A tryptophan, its broad indole ring carried on a β-strand two places along from a phenylalanine, was the most distinctive residue of the site considered here. It belonged to the target, a glyoxalase-like domain protein from Alphaproteobacteria.

The target sequence, possibly one domain of a larger protein, was: METPKTPLVKTLMSKSFQCSAVYPTLAVPNVLDTCNWYVDHLGFTIRFVWGEPPTHGAVLLDKACVHFWQGEPQLGANWLYFDVNDLDVVYARATTSRVNITRAPETYPWGMREFNAVDLNGYNIRFGQHMGSDG

The starting binder, a nanobody of 120 residues, was: QVQLQESGGGLVQAGGSLRLSCAASGSTSDIVIMGWYRQAPGKEREFVAGIPEDGFPSYADSVKGRFTISRDNDTVYLQMNSLKPEDTAVYYCAAETPGIVTSRLDMEYWGQGTQVTVSS

Modelled complex:
């Protein structure tokens, strides 16, 4: 009697380096306006703005960092997902600032409370909060 | 605290090349931008080239196509090709850490400068 073997999808792997972060980079028509939008509407802070006129920039929400390069937006199915500890605070700032909310906050059966928005340039962003087991 | 040390300056004939280096030490993991500036006698300091942490460089119009900035960890380089007498200046390394939006001319940390002299 033979049963299908589950693929060994995890091995204990040793590597000689650490990866500490990934930073998405978004092409945007105006770097400074984009950075200011994230600051003013979603409570980010500016990590840097560079160039005259600016061609590069980055914003932070705690340890989450998004980079911007000057260029035409590359819109599509991609999402930025921000895992936050208090979704309703972020949502209140977004609504006060009249951010384009494409899906209002909702708590889903898998334990996440989420809302969806679109940034200044049409990029999809989502915020989510763990609602139950997060200590 | 970031400290910057430039090297590689000198005298070169017009049309020649030099490579400047700038080693950063101290709290270097916080550096988000490094750059090169220059100041000729009697003139204001001007931007030459900059490289943010994402590695995408920016150049002054006067040096585009002739100068290349690059960064390897805590060292930034400026490869200067096709040098002209107008490139004669003291060249300064500069760096910026996060939390402050600055213009190109108001960098947070500066090196001591290295002289580049291009003879005709």

Every structure and every effect on binding described here came from a model's predictions, and none was measured. Residues were numbered sequentially along each chain, not by an antibody scheme. Each variant was made from the best design so far, called the reference, and compared with it. The first reference was the starting nanobody, which the model could not place on the target with confidence.

The first variant, E53R/P57R/R104K, was a poorer predicted binder than the reference. It reversed one charge in CDR2, replaced a rigid proline in that loop with another arginine, and exchanged one basic residue for another in CDR3. Neither design had a reliable pose, so the loss could not be traced to a contact or to any one substitution.

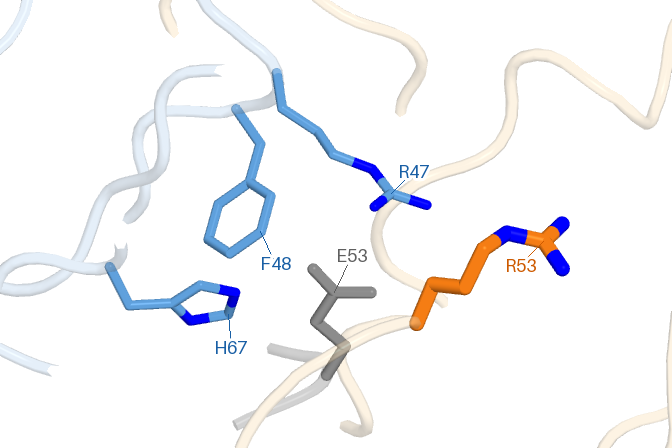
The E53R substitution, with the old side chain in gray, the new one in orange, and target Arg47, Phe48 and His67 in blue. Throughout, dashed lines are the polar contacts of just the one model drawn; the description keeps to bonds found in a majority of the models.

G99N, in CDR3, left predicted binding about the same. Asparagine added a polar side chain where glycine had allowed the backbone unusual freedom, but the nanobody's placement stayed uncertain and the glycine was kept.

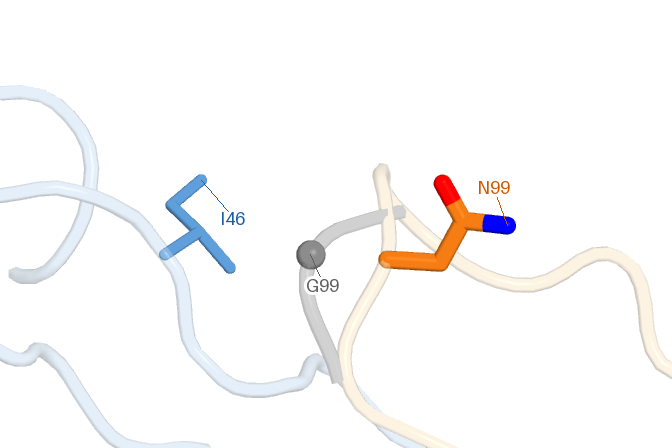
G99N, shown with target Ile46.

I33N/F56Y/S103N was computed to be unfavorable. It made a hydrophobic CDR1 position polar, added a hydroxyl to a CDR2 ring and put an amide in CDR3. With no dependable structure on either side, the three effects could not be separated.

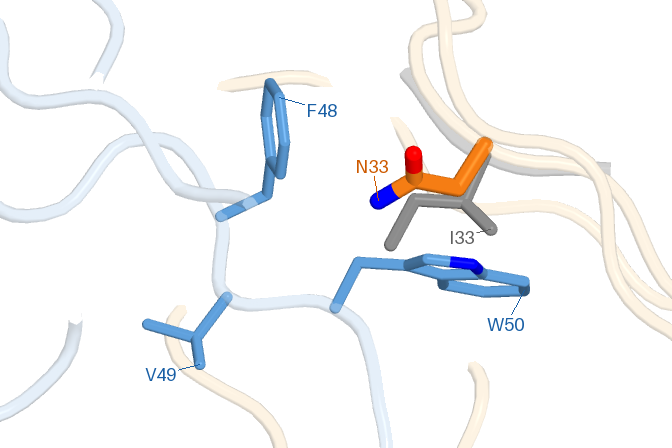
I33N, shown with target Phe48, Val49 and Trp50.

With S103V, the nanobody was about as likely to bind as before, by the model. Trading a small hydroxyl side chain for a branched hydrophobic one in CDR3 did not settle the pose, and Ser103 stayed.

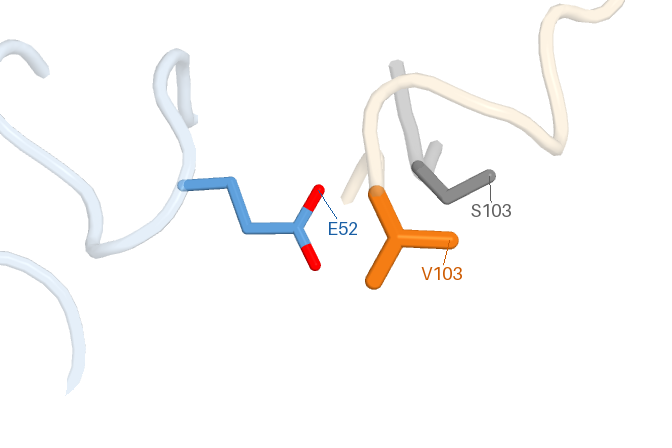
S103V, beside target Glu52.

I33W was predicted to impair binding. This CDR1 position remained hydrophobic but became much bulkier, so size or shape may have been the difficulty, although there were no trustworthy contacts to check that against.

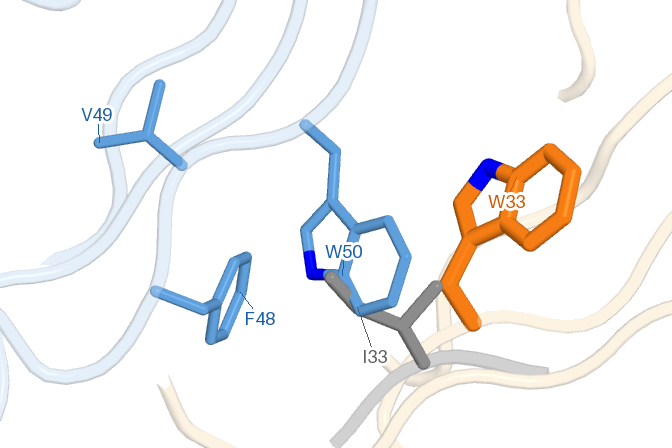
I33W, with Phe48, Val49 and Trp50 of the target.

E53L gave a poorer predicted binder. Leucine removed a negative charge from CDR2 and offered only hydrocarbon in its place. The model again found no clear placement, leaving the cause open.

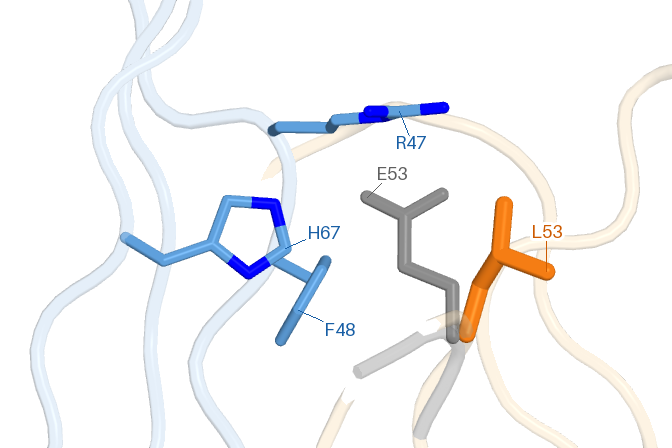
E53L, with target Arg47, Phe48 and His67.

P52N, one position earlier in CDR2, was computed to be unfavorable. Losing the proline ring may have loosened the loop, but no reliable complex was available to support that reading. The starting sequence remained the reference.

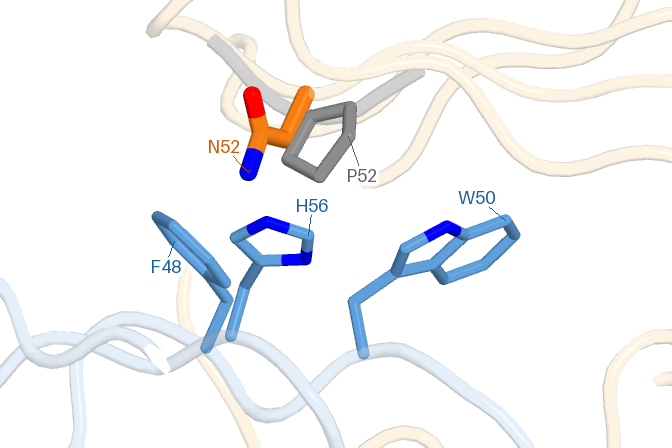
P52N, near target Phe48, Trp50 and His56.

S58T was predicted to improve binding and became the new reference. The nanobody now had a defined pose, in which Thr58 of CDR2 formed a hydrogen bond with target Trp50. Serine had carried a hydroxyl too, so the presence of that group could not be the whole explanation. Threonine's extra methyl branches the side chain at the β-carbon, restricting its rotation and favoring an extended backbone, and this plausibly held the residue in a better position for the bond.

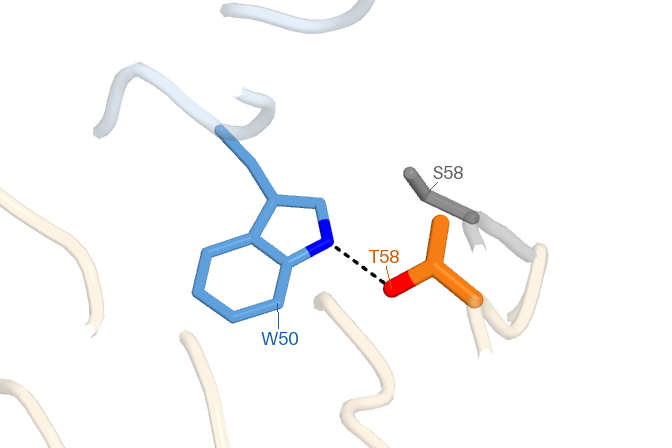
S58T, beside target Trp50.

G50Y made the nanobody far less likely to bind, by the model. The binder's Gly50, in CDR2, had only grazed target Trp50, and with tyrosine there the defined pose was lost. A glycine next to a large target ring can look like a gap waiting to be filled, but here there was probably too little room for a second aromatic side chain.

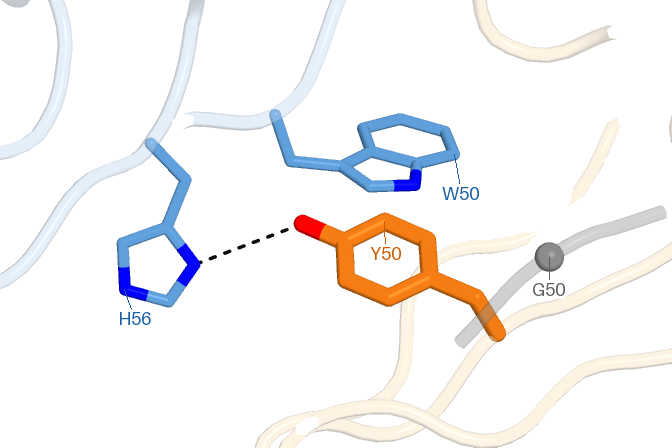
G50Y in the binder, with Trp50 and His56 of the target.

I33L/G99Y/M107W was computed to be strongly unfavorable. In the reference, the binder's Ile33 had rested against both target Phe48 and Trp50. In CDR3, Gly99 had lain lightly along target Ile46, Arg47 and Phe48, and Met107 had just reached Trp50. The variant could no longer be placed with confidence. Two new aromatic rings may have crowded the target strand, or leucine may have fitted less well than isoleucine, and the combined change could not distinguish these possibilities.

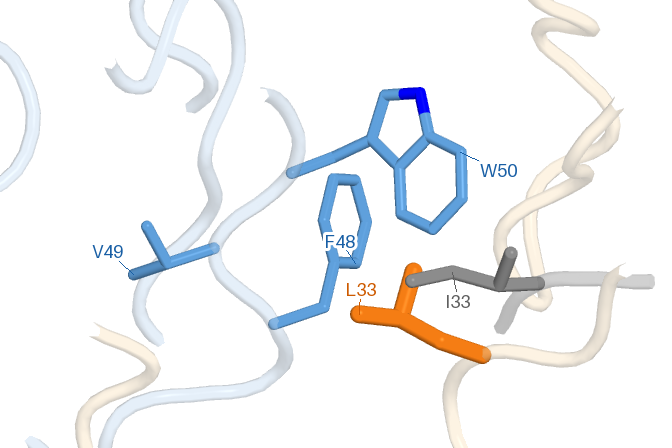
I33L, with target Phe48, Val49 and Trp50.

F56N/G99V/V101Y was a far poorer predicted binder. The binder's Phe56 had packed against target His56, while Gly99 had skimmed target residues 46 to 48 and Val101 had brushed target Val49. The variant removed a packing ring from CDR2 and added bulk at two CDR3 positions beside the strand, and no reliable pose survived. Any of the three substitutions could have contributed, and none was kept.

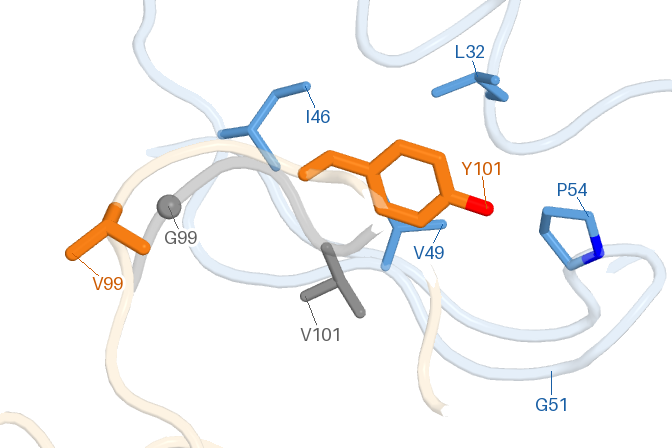
V101Y and G99V, with target Leu32, Ile46, Val49, Gly51 and Pro54.

R104Y was predicted to improve binding greatly, and it joined S58T in the reference. Arg104 of CDR3 had packed against target Trp50 and Glu52 and made a backbone hydrogen bond to Glu52. Tyrosine kept all of these and also lay against target Gly51. Because glycine has no side chain, it leaves a flat patch of backbone exposed, which a rigid ring probably covered better than a flexible arginine had.

The effect reached other binder residues as well. Val101 gained a main-chain hydrogen bond with the backbone of target Gly51, Ile100 came to rest on target Leu32, and Asp54 packed against target Phe48. These gains suggested that one well-fitting side chain had helped to seat the rest of CDR3.

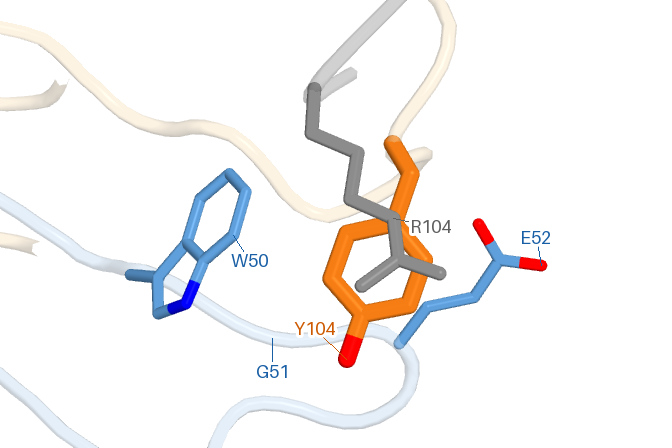
R104Y, with target Trp50, Gly51 and Glu52.

G55S/F56Y/E96N was computed to be favorable, and all three substitutions were carried forward. In CDR2, Gly55 had made no lasting contact, whereas serine lightly touched target Phe48, His56 and His67. Phe56 had by then been packing on target Trp69, and tyrosine preserved that aromatic contact while adding a backbone hydrogen bond to target His56. Position 96, in CDR3, had no steady partner on the target before or after, and the binder's Asp54 lost its packing on Phe48. The new CDR2 contacts offered a plausible explanation, but an indirect benefit from removing the charge at position 96 could not be excluded.

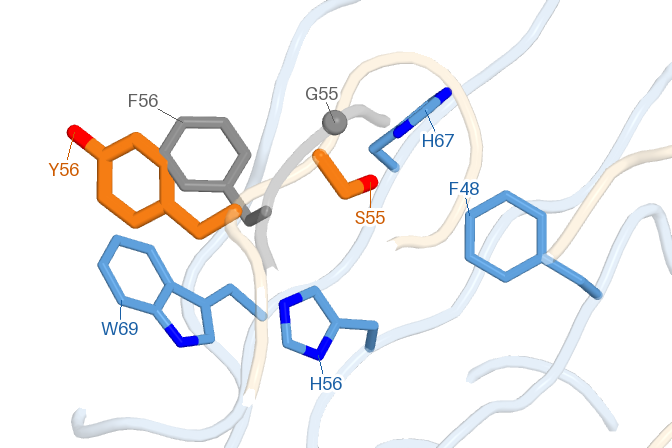
F56Y and G55S, with target Phe48, His56, His67 and Trp69.

By the model, G50V/V101F/Y104H was less likely to bind. The binder's Val50 packed on target Trp50 where glycine had hardly reached it. Phe101 kept valine's main-chain hydrogen bonds to target Val49 and Gly51 and its packing on Trp50, and His104 kept the same contacts as tyrosine. The losses lay elsewhere: framework Phe47 no longer packed on Trp50, Thr58 lost its hydrogen bond to that residue, and Thr102 left target Pro54, although Ser55 gained a hydrogen bond to target Trp69. One reading was that added bulk around Trp50 displaced its existing partners, but no single substitution could be blamed.

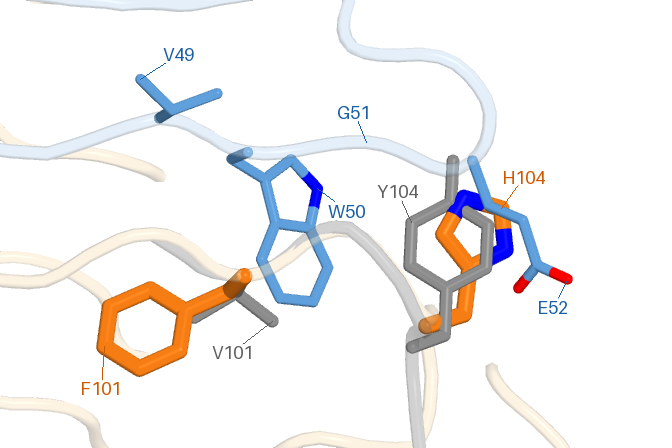
Y104H and V101F, with target Val49, Trp50, Gly51 and Glu52.

D54H/T58L/V101L was predicted to impair binding. The binder's Asp54 had made only glancing contact with target Tyr23 and His67, while histidine both packed on Tyr23 and hydrogen-bonded to it. Leu101 retained valine's backbone bonds and packing. Leu58 still touched target Trp50, but the hydrogen bond that threonine had made was gone. That was the most visible cost and may have outweighed the gain at Tyr23, though the variant did not isolate it.

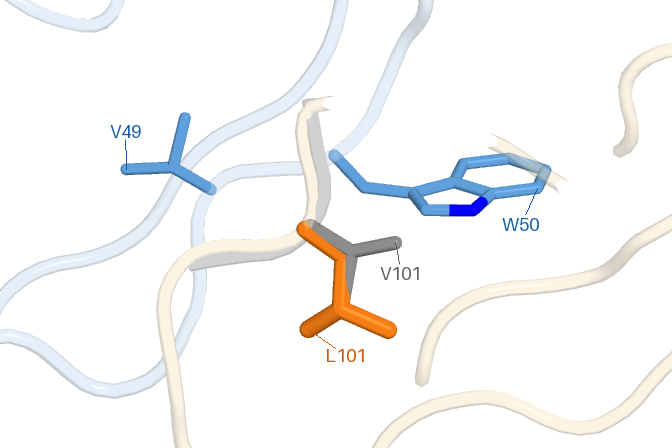
V101L, beside target Val49 and Trp50.

Y104K produced a much poorer predicted binder. Lysine still packed on target Trp50, but it lost tyrosine's packing on Gly51 and Glu52 and the backbone hydrogen bond to Glu52. A positive charge near a glutamate might have seemed attractive, yet neither lysine nor the original arginine formed a salt bridge there. The position appeared to reward a broad, flat surface more than a complementary charge.

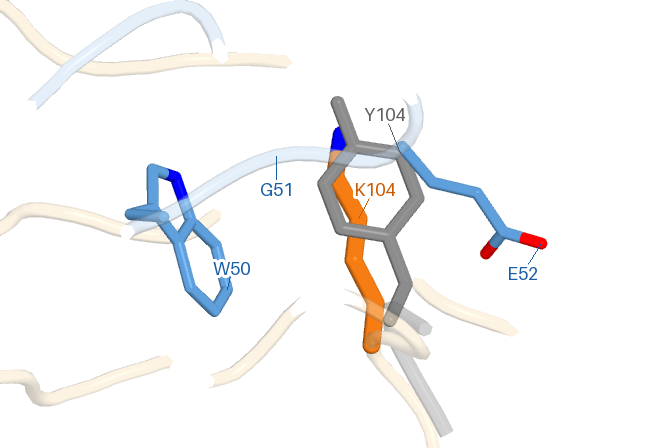
Y104K, with Trp50, Gly51 and Glu52 of the target.

T58W was computed to be highly unfavorable. The small residue that had hydrogen-bonded to target Trp50 gave way to the largest side chain, and the model could no longer settle on a pose. Most likely a second indole could not be accommodated so close to the target's own.

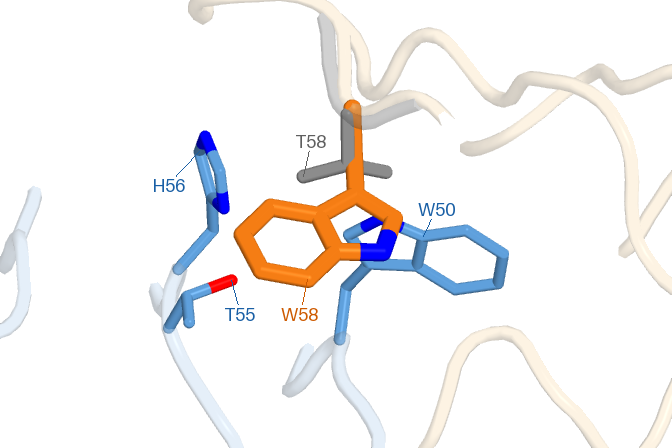
T58W, laid onto the earlier design's pose, with target Trp50, Thr55 and His56.

E53R made little difference to predicted binding, and the reference was kept. Glu53 of CDR2 had formed a salt bridge with target Arg47 and packed on Phe48. Arginine instead packed against Arg47, bringing two positive charges together, and the binder's Val32 lost its contact with that residue. However, the neighboring Asp54 took over the salt bridge to Arg47 and gained a hydrogen bond to target Tyr23. A second acidic residue in the loop thus seemed to have cushioned the charge reversal.

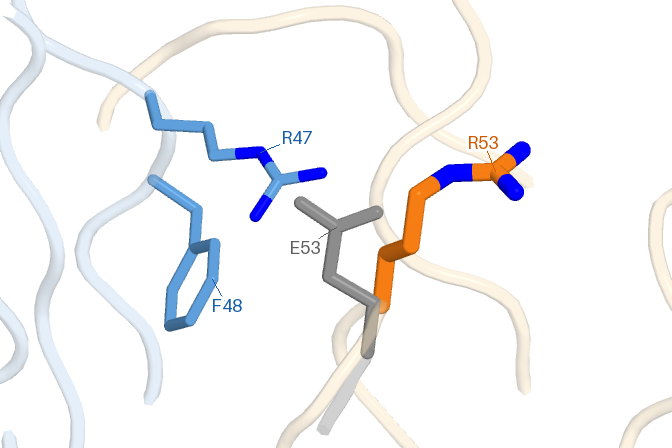
E53R, with target Arg47 and Phe48.

The best design overall was G55S/F56Y/S58T/E96N/R104Y, a far better predicted binder than the starting nanobody, with a confidently modelled interface.

Its sequence was: QVQLQESGGGLVQAGGSLRLSCAASGSTSDIVIMGWYRQAPGKEREFVAGIPEDSYPTYADSVKGRFTISRDNDTVYLQMNSLKPEDTAVYYCAANTPGIVTSYLDMEYWGQGTQVTVSS

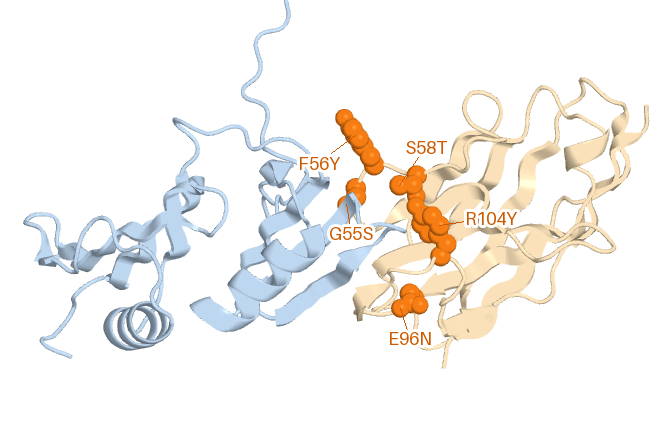
The whole final complex, with the target in pale blue, the binder in pale orange, and side chains that differ from the start as orange spheres.

Above all, the predictions favored a binder that surrounded target Trp50 without crowding it. The binder's Ile33, Phe47, Pro52, Val101 and Tyr104 packed against this tryptophan, and Thr58 hydrogen-bonded to it. The two preferences supported by single substitutions that improved the design were a small, branched, hydroxyl-bearing threonine at position 58 and a flat tyrosine at position 104, spanning target Trp50 to Glu52.

The favored design also ran CDR3 along the target strand, with Gly99 bonded backbone to backbone with target Arg47 and Val49, and Val101 with Val49 and Gly51. Modest side chains flanked these bonds: Pro98 on target Arg47, Ile100 on Leu32, Ile46 and Val49, and Thr102 on Pro54. From the other loops, the hydrophobic Val32, Ile33 and Pro52 covered target Phe48, an aromatic Tyr56 met target Trp69 and His56, and an acidic side chain at position 53, or apparently 54 in its place, paired with target Arg47.

The predictions argued most clearly against large aromatic residues at binder positions 50 and 58 and against lysine at 104. Bulk at position 99 was also suspect, although that evidence came only from combined substitutions. Extra contacts were not enough in variants that gave up existing ones around Trp50, so the model's preference was to keep that close fit and its hydrogen bond intact.